# A helical minibinder against a Georhizobium profundi thermonuclease

## The starting design

The target was a thermonuclease family protein from Georhizobium profundi, and the starting binder was a 78-residue miniprotein. All structures and binding effects described here were computationally predicted, not measured.

Target sequence: MITMLMTLPDCTGPNRAERGLTCLVDGDTGWESGRNWRYEGIDAPEISRPECEREKVLGHMATDRLRELMAGGYEIEWLDRSGRYGRELATIRLADGRDAGEVLIADGLAQRWPNEGNIWCGR

Starting binder sequence: DEESDRRILEVLKRLSISQQTRVLKAMVDHASDPRVIRVGKSYFEYLMSPASPDASDPSIRRSAKALYEYFEQLEKEQ

Predicted starting complex, target first:
């Protein structure tokens, strides 16, 4: 059997709320059924406005890792409040009980927030 | 040497997805080492190639391409 895992696509295009999209933007931002979430308590490396190339590649790696984790089954835990930019704060519970953000931190693909700044561009 | 590189690459091709993530992160962390750059570029090329089961995934291709280009830039800086 060739099994394609049902994995979240990258987000593309506008009007995501109206389109009801479920997709990933990066390692700490995405959409779930048209709701824009921001992962509470972590920072992932930026893909679209990185401070350096290292941050960009680590950002892609973080997104890919999160996608792989969520493919095993997940639930969005909404905190019912918005962050600084109006995105809904949330965490993600994996089917095996782990917090996806903690896995990313343990893998070195996210840092706790608040923090003292960008750690991705140091060598 | 080339034989050591080839053996390492064969091991990398057999990694589970979880192991792959940790190894890719380690490669980025140690990318000042020319040997890591050399082996890494070969592995990223493999990930984008038809020989890799992951090559049909556009997100993995994008990540492998970005890693390859980053390592090329680092190689030029040495």
């Amino acid at each position: 059997m060739i099994t394609m895992l049902m994995t979240l696509p990258d987000c593309t295009g506008p009007n995501r709320a109206e389109r009801g999209l479920t997709c990933l933007v990066d390692g700490d931002t995405g959409w779930e059924s048209g709701r824009n979430w921001r992962y509470e308590g972590i920072d992932a490396p930026e893909i679209s406005r990185p401070e350096c190339e290292r941050e960009k590649v680590l950002g892609h790696m973080a997104t890919d890792r999160l996608r792989e984790l969520m493919a095993g089954g997940y639930e969005i835990e909404w905190l019912d409040r918005s962050g600084r930019y109006g995105r809904e704060l949330a965490t993600i519970r994996l089917a095996d009980g782990r917090d996806a953000g903690e896995v990313l931190i343990a893998d070195g693909l996210a840092q706790r927030w608040p923090n003292e700044g960008n750690i991705w561009c140091g060598r | 040497d080339e034989e050591s590189d080839r053996r390492i690459l064969e091991v990398l091709k057999r990694l589970s997805i979880s192991q792959q993530t940790r190894v890719l992160k380690a490669m980025v962390d140690h990318a000042s080492d020319p040997r890591v750059i050399r082996v890494g570029k070969s592995y990223f090329e493999y990930l984008m190639s038809p020989a890799s089961p992951d090559a049909s995934d556009p997100s993995i291709r994008r990540s492998a391409k970005a890693l390859y280009e980053y390592f090329e830039q680092l190689e030029k800086e040495q």

The binder laid its second and fourth helices against a mostly helical site running from target Glu53 to Glu68. In the middle, binder Leu24, Val28 and Leu67 covered a nonpolar patch formed by target Val57, Leu58 and Met61. Around it, binder Asp29 and Arg62 formed salt bridges with target Arg54 and Asp10, respectively, while binder Ser59 and Ser63 hydrogen-bonded to target Arg67 and Asp64.

In each round, a script made replacements in the template, meaning the best binder so far, and the variant was compared with that template.

## The patch around target Val57 and Met61

Round 1 changed leucine 24 to valine and leucine 74 to glutamine. Leu24 had rested on target Met61, while Leu74 had no steady contact with the target. Following these replacements, predicted binding was reduced, and the template stayed. Val24 still reached Met61, and binder Arg22 now lay near the like charge of target Arg65. The shorter valine may have covered the methionine less fully, though Gln74 could also have contributed.

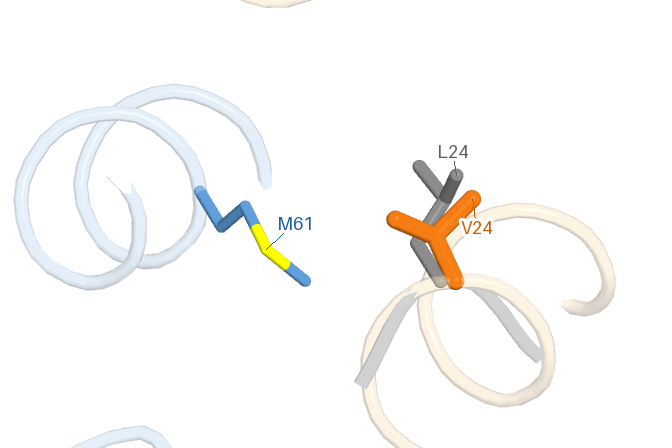
Leucine 24 to valine beside target Met61, with the old side chain in gray, the new one in orange and target residues in blue. In every panel, a dashed line is a polar contact in that particular model; a bond that most other predictions lack is treated as absent in the text.

Round 2 changed lysine 25 to glutamate and leucine 67 to methionine. Lys25 had lain against target Leu58 and Gly108, near the positive Arg54, and Leu67 had touched target Val57 and Met61. The predicted effect on binding was strongly negative, and the pair was dropped. The variant could not be placed on the target with confidence. Glutamate might seem a better neighbor for Arg54, but it has less hydrocarbon to lay against Leu58, and the flexible methionine may have fitted the patch less well.

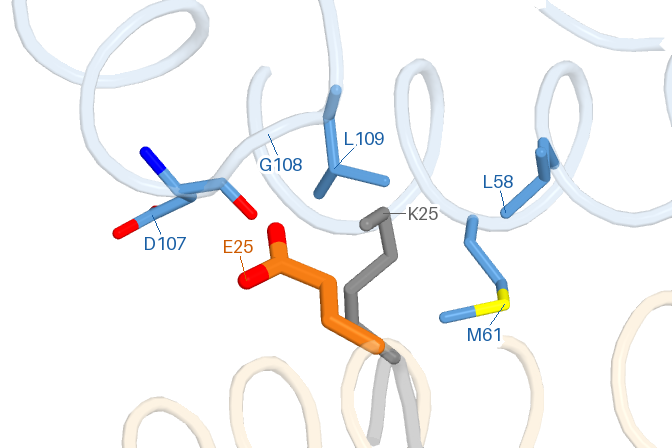
Lysine 25 to glutamate, laid onto the earlier design's pose, with target Leu58, Met61, Asp107, Gly108 and Leu109.

Round 3 changed alanine 66 to isoleucine and tyrosine 70 to tryptophan. Ala66 had only grazed target Val57 and His60, and Tyr70 had covered target Glu53, Arg54 and Val57. Following these replacements, the modelled complex was more stable, and the variant became the template. Ile66 packed against Val57 and His60, Trp70 kept the tyrosine's partners, and binder Val28 now reached target Met61. The larger side chains probably buried more nonpolar surface around Val57, although their shares could not be separated.

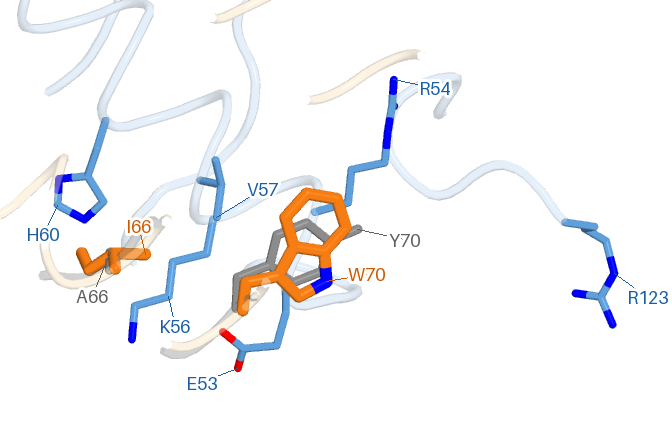
Tyrosine 70 to tryptophan and alanine 66 to isoleucine, with target Glu53, Arg54, Lys56, Val57, His60 and Arg123.

Round 4 changed arginine 22 to histidine and leucine 67 to glutamate. Arg22 had brushed target Asp107, while Leu67 sat on target Val57 and Met61. In this variant, the predicted interaction was greatly weakened, so neither replacement was kept. No reliable binding arrangement emerged. Burying a carboxylate against nonpolar side chains is costly, which made Glu67 the likelier cause.

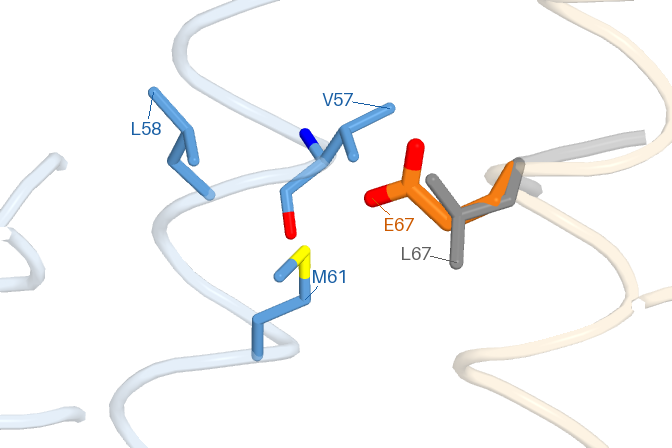
Leucine 67 to glutamate, laid onto the earlier design's pose, with target Val57, Leu58 and Met61.

Round 5 changed arginine 62 to lysine and leucine 67 to phenylalanine. Besides its salt bridge to target Asp10, Arg62 had leaned on target His60, close to Arg67; Leu67 was on the nonpolar patch. The pair amounted to a predicted downgrade to binding and was set aside. Lys62 kept His60 but lost the salt bridge. Phe67 still touched Val57 and Met61, while Met61 gained contact with binder Leu24 and lost it with Val28. Either the missing bridge or a bulky ring disturbing the packing could explain the result.

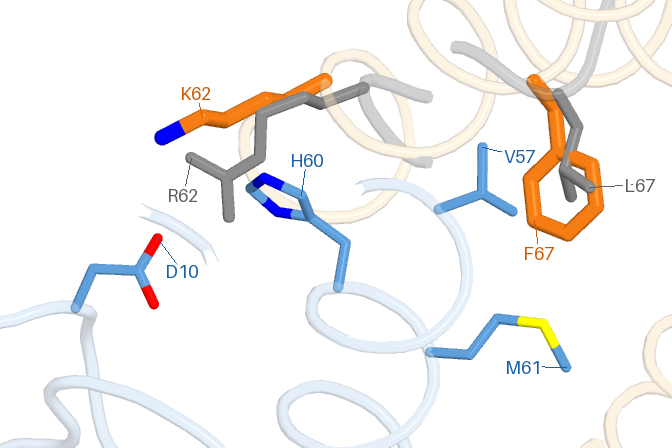
Arginine 62 to lysine and leucine 67 to phenylalanine, with target Asp10, Val57, His60 and Met61.

## The rim of the site

Round 6 changed isoleucine 17 to leucine and threonine 21 to leucine. Ile17 had touched target Glu68, and Thr21 target Arg65. Following these replacements, predicted binding was sharply reduced, and the template stayed. Leu17 kept Glu68, and Leu21 spread across target Asp64, Arg65 and Glu68. Binder Arg22 moved near Arg65, and Lys25 shifted from the vicinity of target Arg54 to touch Met61. The wider contact of Leu21 may have been a liability, since it put a nonpolar group among charges that favor water.

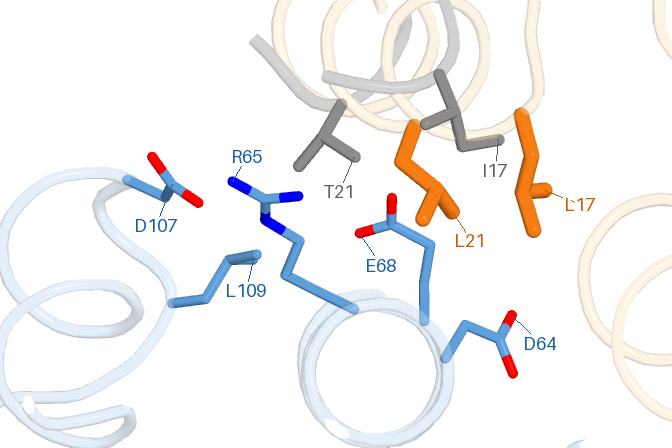
Threonine 21 to leucine and isoleucine 17 to leucine, with target Asp64, Arg65, Glu68, Asp107 and Leu109.

Round 7 changed isoleucine 17 to arginine and lysine 25 to asparagine. The old residues had met target Glu68 and target Leu58 and Gly108, respectively. The computed effect on binding was strongly negative, and both were discarded. The model gave no trustworthy placement, so any pairing of Arg17 with Glu68 remained unseen. As in round 2, position 25 had received a shorter polar residue, suggesting that lysine's long chain mattered, though neither round isolated it.

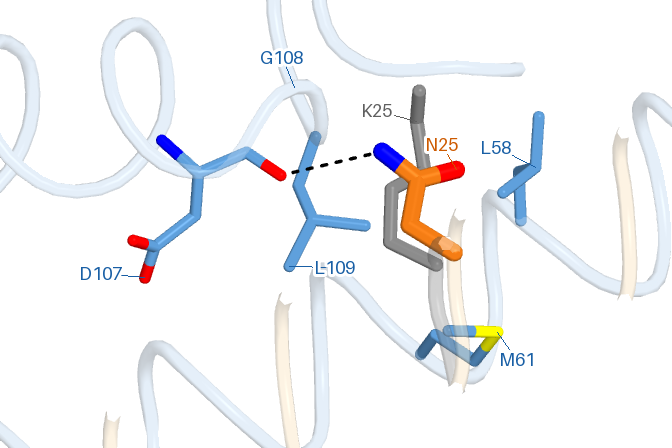
Lysine 25 to asparagine, with target Leu58, Met61, Asp107, Gly108 and Leu109.

Round 8 changed serine 59 to threonine and tryptophan 70 to aspartate. Ser59 had hydrogen-bonded to target Arg67, and Trp70 had covered target Glu53, Arg54 and Val57. Following these replacements, the complex was predicted to be far less stable, and the template was retained. The binder's position became uncertain. Threonine preserves a hydroxyl, so suspicion fell mainly on Asp70, which removed the broad ring and would bring negative charge near Glu53.

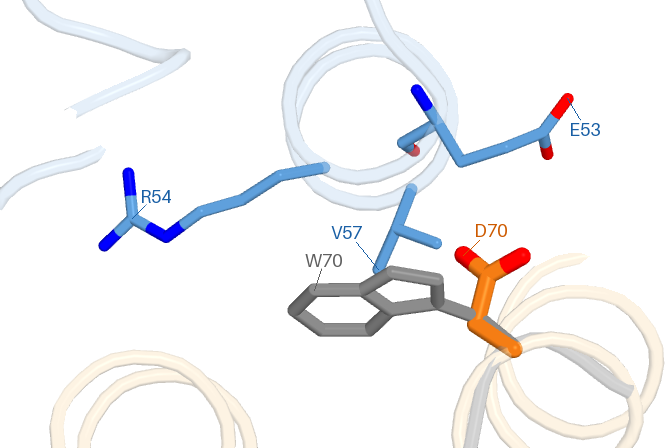
Tryptophan 70 to aspartate, laid onto the earlier design's pose, with target Glu53, Arg54 and Val57.

## Target His60 to Arg65 and the binder's periphery

Round 9 changed valine 23 to alanine and serine 63 to threonine. Val23 had no lasting target contact, and Ser63 had hydrogen-bonded to target Asp64. In this variant, the predicted interaction was strengthened, and both replacements entered the template. Thr63 kept the hydrogen bond and added packing against target His60 and Met61, while Ala23 stayed off the interface. Threonine's extra methyl group plausibly filled space beside the bond, although an indirect effect of Ala23 could not be excluded.

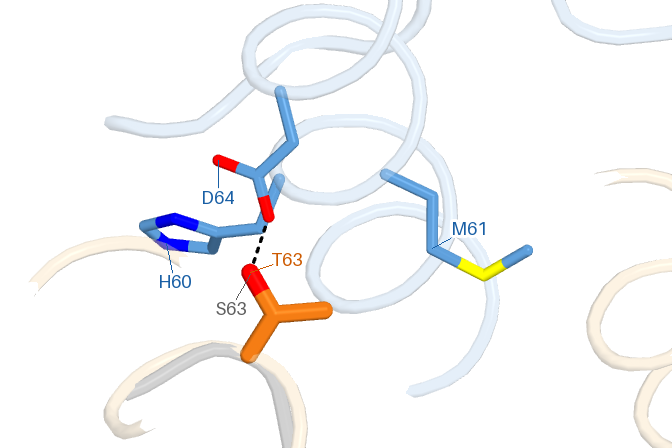
Serine 63 to threonine, with target His60, Met61 and Asp64.

Round 10 changed serine 18 to arginine and leucine 24 to alanine. Ser18 had skimmed target Arg65, and Leu24 had packed against target Met61. Together they were a predicted downgrade to binding and were not kept. Arg18 sat near target Arg65 and Arg98, Ala24 hardly reached Met61, and binder Ile17 and Thr21 lost their contacts. Charge repulsion and thinner packing may both have loosened the second helix.

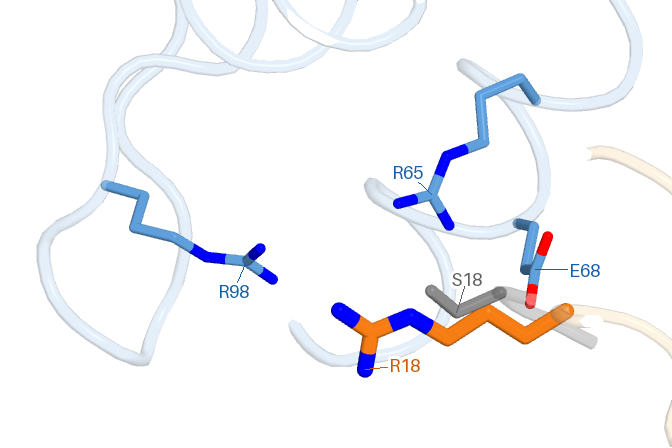
Serine 18 to arginine, with target Arg65, Glu68 and Arg98.

Round 11 changed valine 11 to alanine and glutamine 73 to serine. Neither old residue had touched the target steadily. Following these replacements, predicted binding was essentially unaltered, and the template stayed. The new residues also made no steady contact, which probably explained the indifference.

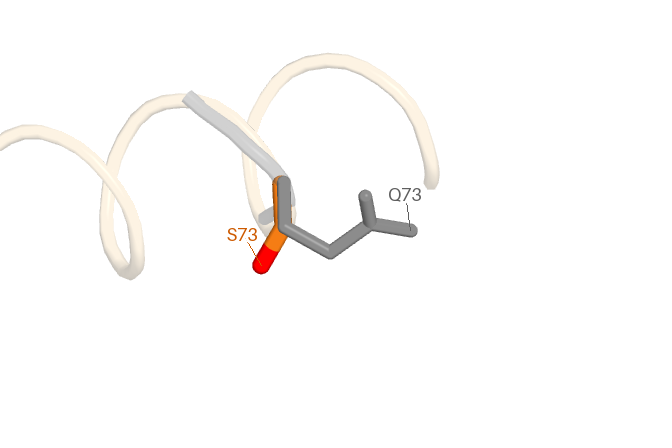
Glutamine 73 to serine, with no target residue close enough to be drawn.

Round 12 changed threonine 21 to leucine and aspartate 57 to serine. Thr21 had rested on target Arg65, while binder Asp57 lay in a loop without steady target contact. The predicted effect on binding was strongly negative, and the variant was dropped. Leu21 touched target Met61, Asp64 and Arg65, but binder Ile17 left target Glu68 and Ser59 lost its hydrogen bond to target Arg67. Leucine may have shifted the binder, and Ser57 may have unsettled the loop leading into Ser59.

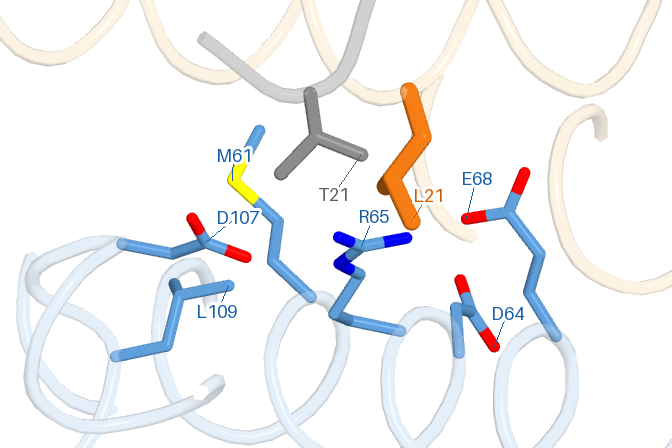
Threonine 21 to leucine, with target Met61, Asp64, Arg65, Glu68, Asp107 and Leu109.

Round 13 changed threonine 21 to leucine and glutamate 75 to glutamine. Of the old residues, only Thr21 had a steady partner, target Arg65. Following these replacements, the modelled complex was less stable, and the template stayed. Leu21 lay across target Asp64, Arg65 and Glu68, binder Lys25 shifted onto target Met61, and Thr63 lost its packing on target His60 and Met61. Leu21 had now lost ground with three different companions, suggesting that it was too bulky or too nonpolar for this spot.

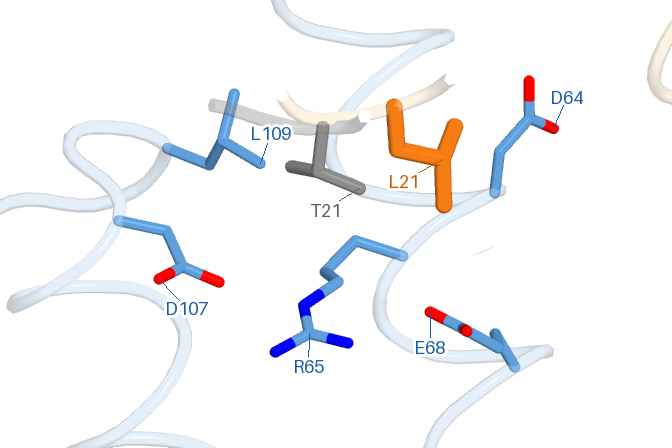
Threonine 21 to leucine, with target Asp64, Arg65, Glu68, Asp107 and Leu109.

## Target Arg54 and the adjoining patch

Round 14 changed leucine 24 to tryptophan and tryptophan 70 to glutamine. Leu24 had touched target Met61, and Trp70 target Glu53, Arg54 and Val57. In this variant, the predicted interaction was severely weakened, so the template was retained. No dependable model of the complex resulted. Trp24 may have overfilled the center, while Gln70, like aspartate before it, lacked a ring to cover Val57.

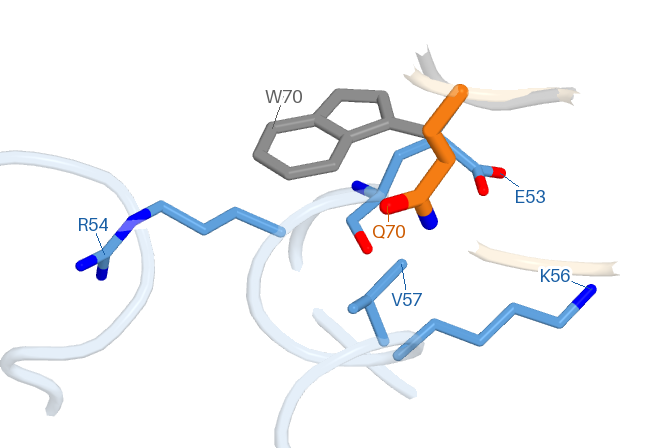
Tryptophan 70 to glutamine, laid onto the earlier design's pose, with target Glu53, Arg54, Lys56 and Val57.

Round 15 changed serine 18 to tyrosine and aspartate 29 to glutamate. Ser18 had lightly touched target Arg65, and Asp29 had formed the salt bridge with target Arg54. The pair was a large predicted downgrade to binding and was discarded. Tyr18 packed against Arg65, which lost binder Thr21, while Glu29 scarcely met Arg54. Binder Thr63 also left target Met61. The ring may have displaced the helix, and the longer acid may have been poorly placed for the bridge despite its unchanged charge.

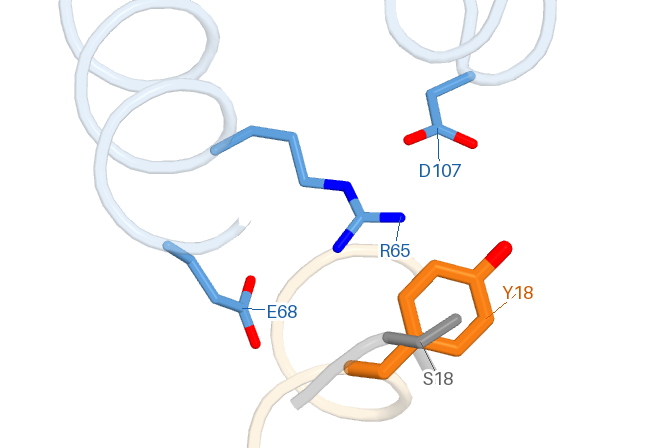
Serine 18 to tyrosine, with target Arg65, Glu68 and Asp107.

Round 16 changed threonine 63 to serine and tryptophan 70 to tyrosine, restoring the starting residues. Thr63 had contacted target His60, Met61 and Asp64, and Trp70 target Glu53, Arg54 and Val57. Following these replacements, predicted binding was reduced, and the template stayed. Ser63 kept only the hydrogen bond, Tyr70 kept the same partners, and binder Val28 lost target Met61. Because Ala23 and Ile66 remained, this suggested that Thr63, Trp70 or both had contributed to the earlier gains.

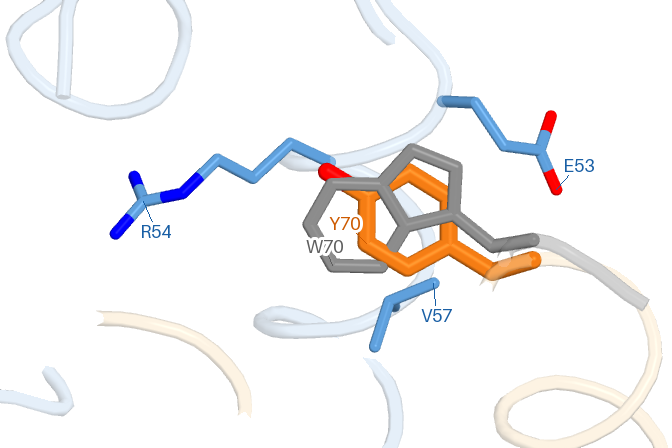
Tryptophan 70 to tyrosine, with target Glu53, Arg54 and Val57.

Round 17 changed valine 28 to phenylalanine and isoleucine 60 to tyrosine. Val28 had nestled against target Arg54, Leu58 and Met61, while Ile60 had just grazed target Asp64. The predicted effect on binding was strongly negative, and neither was kept. The variant could not be positioned reliably. Valine's space was probably too tight for a ring, though Tyr60 may also have interfered.

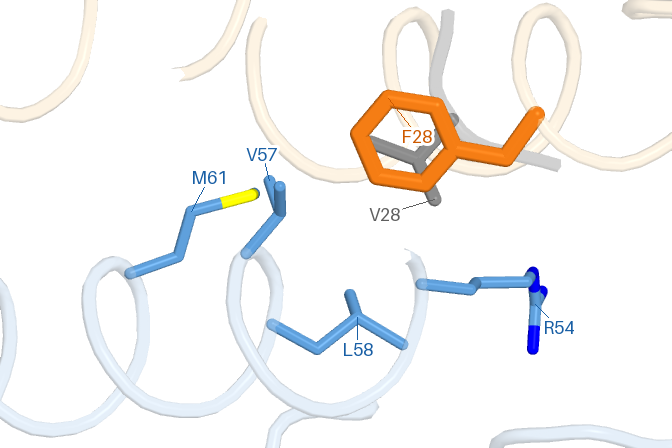
Valine 28 to phenylalanine, with target Arg54, Val57, Leu58 and Met61.

## What the target favors

The best design overall was the template from round 9, carrying Ala23, Thr63, Ile66 and Trp70. It was predicted to bind better than the starting design, and its interface was modelled with confidence.

Final binder sequence: DEESDRRILEVLKRLSISQQTRALKAMVDHASDPRVIRVGKSYFEYLMSPASPDASDPSIRRTAKILYEWFEQLEKEQ

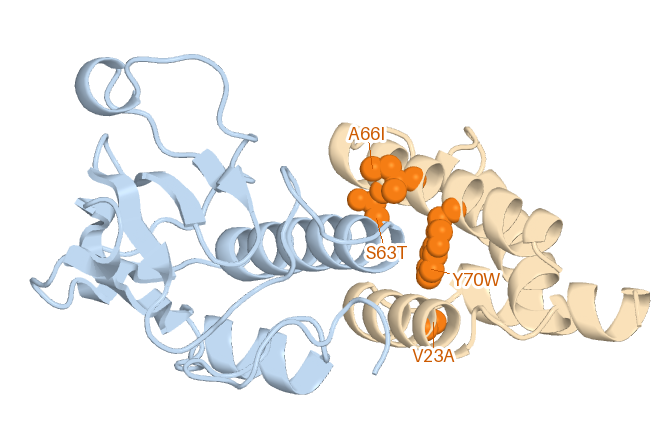
The whole final complex, with the target in pale blue, the binder in pale orange and side chains that differ from the start as orange spheres.

Because replacements came in pairs, the preferences at single positions remained inferences. The predictions favored closely fitted nonpolar side chains over target Val57, Leu58 and Met61: leucine at binder positions 24 and 67, valine at 28 and isoleucine at 66. They favored a broad aromatic at 70, with tryptophan in the best design, and threonine at 63, which combined packing with a hydrogen bond to target Asp64.

At the rim, they favored keeping binder Asp29 and Arg62 for their salt bridges, Lys25 for its reach along target Leu58, Ser59 for its hydrogen bond, Ile17 against target Glu68, and small polar residues at 18 and 21. The predictions argued against charge or a larger ring at 67, smaller or much larger residues at 24, an aromatic at 28, nonaromatic polar residues at 70, leucine at 21, and added bulk or positive charge facing target Arg65.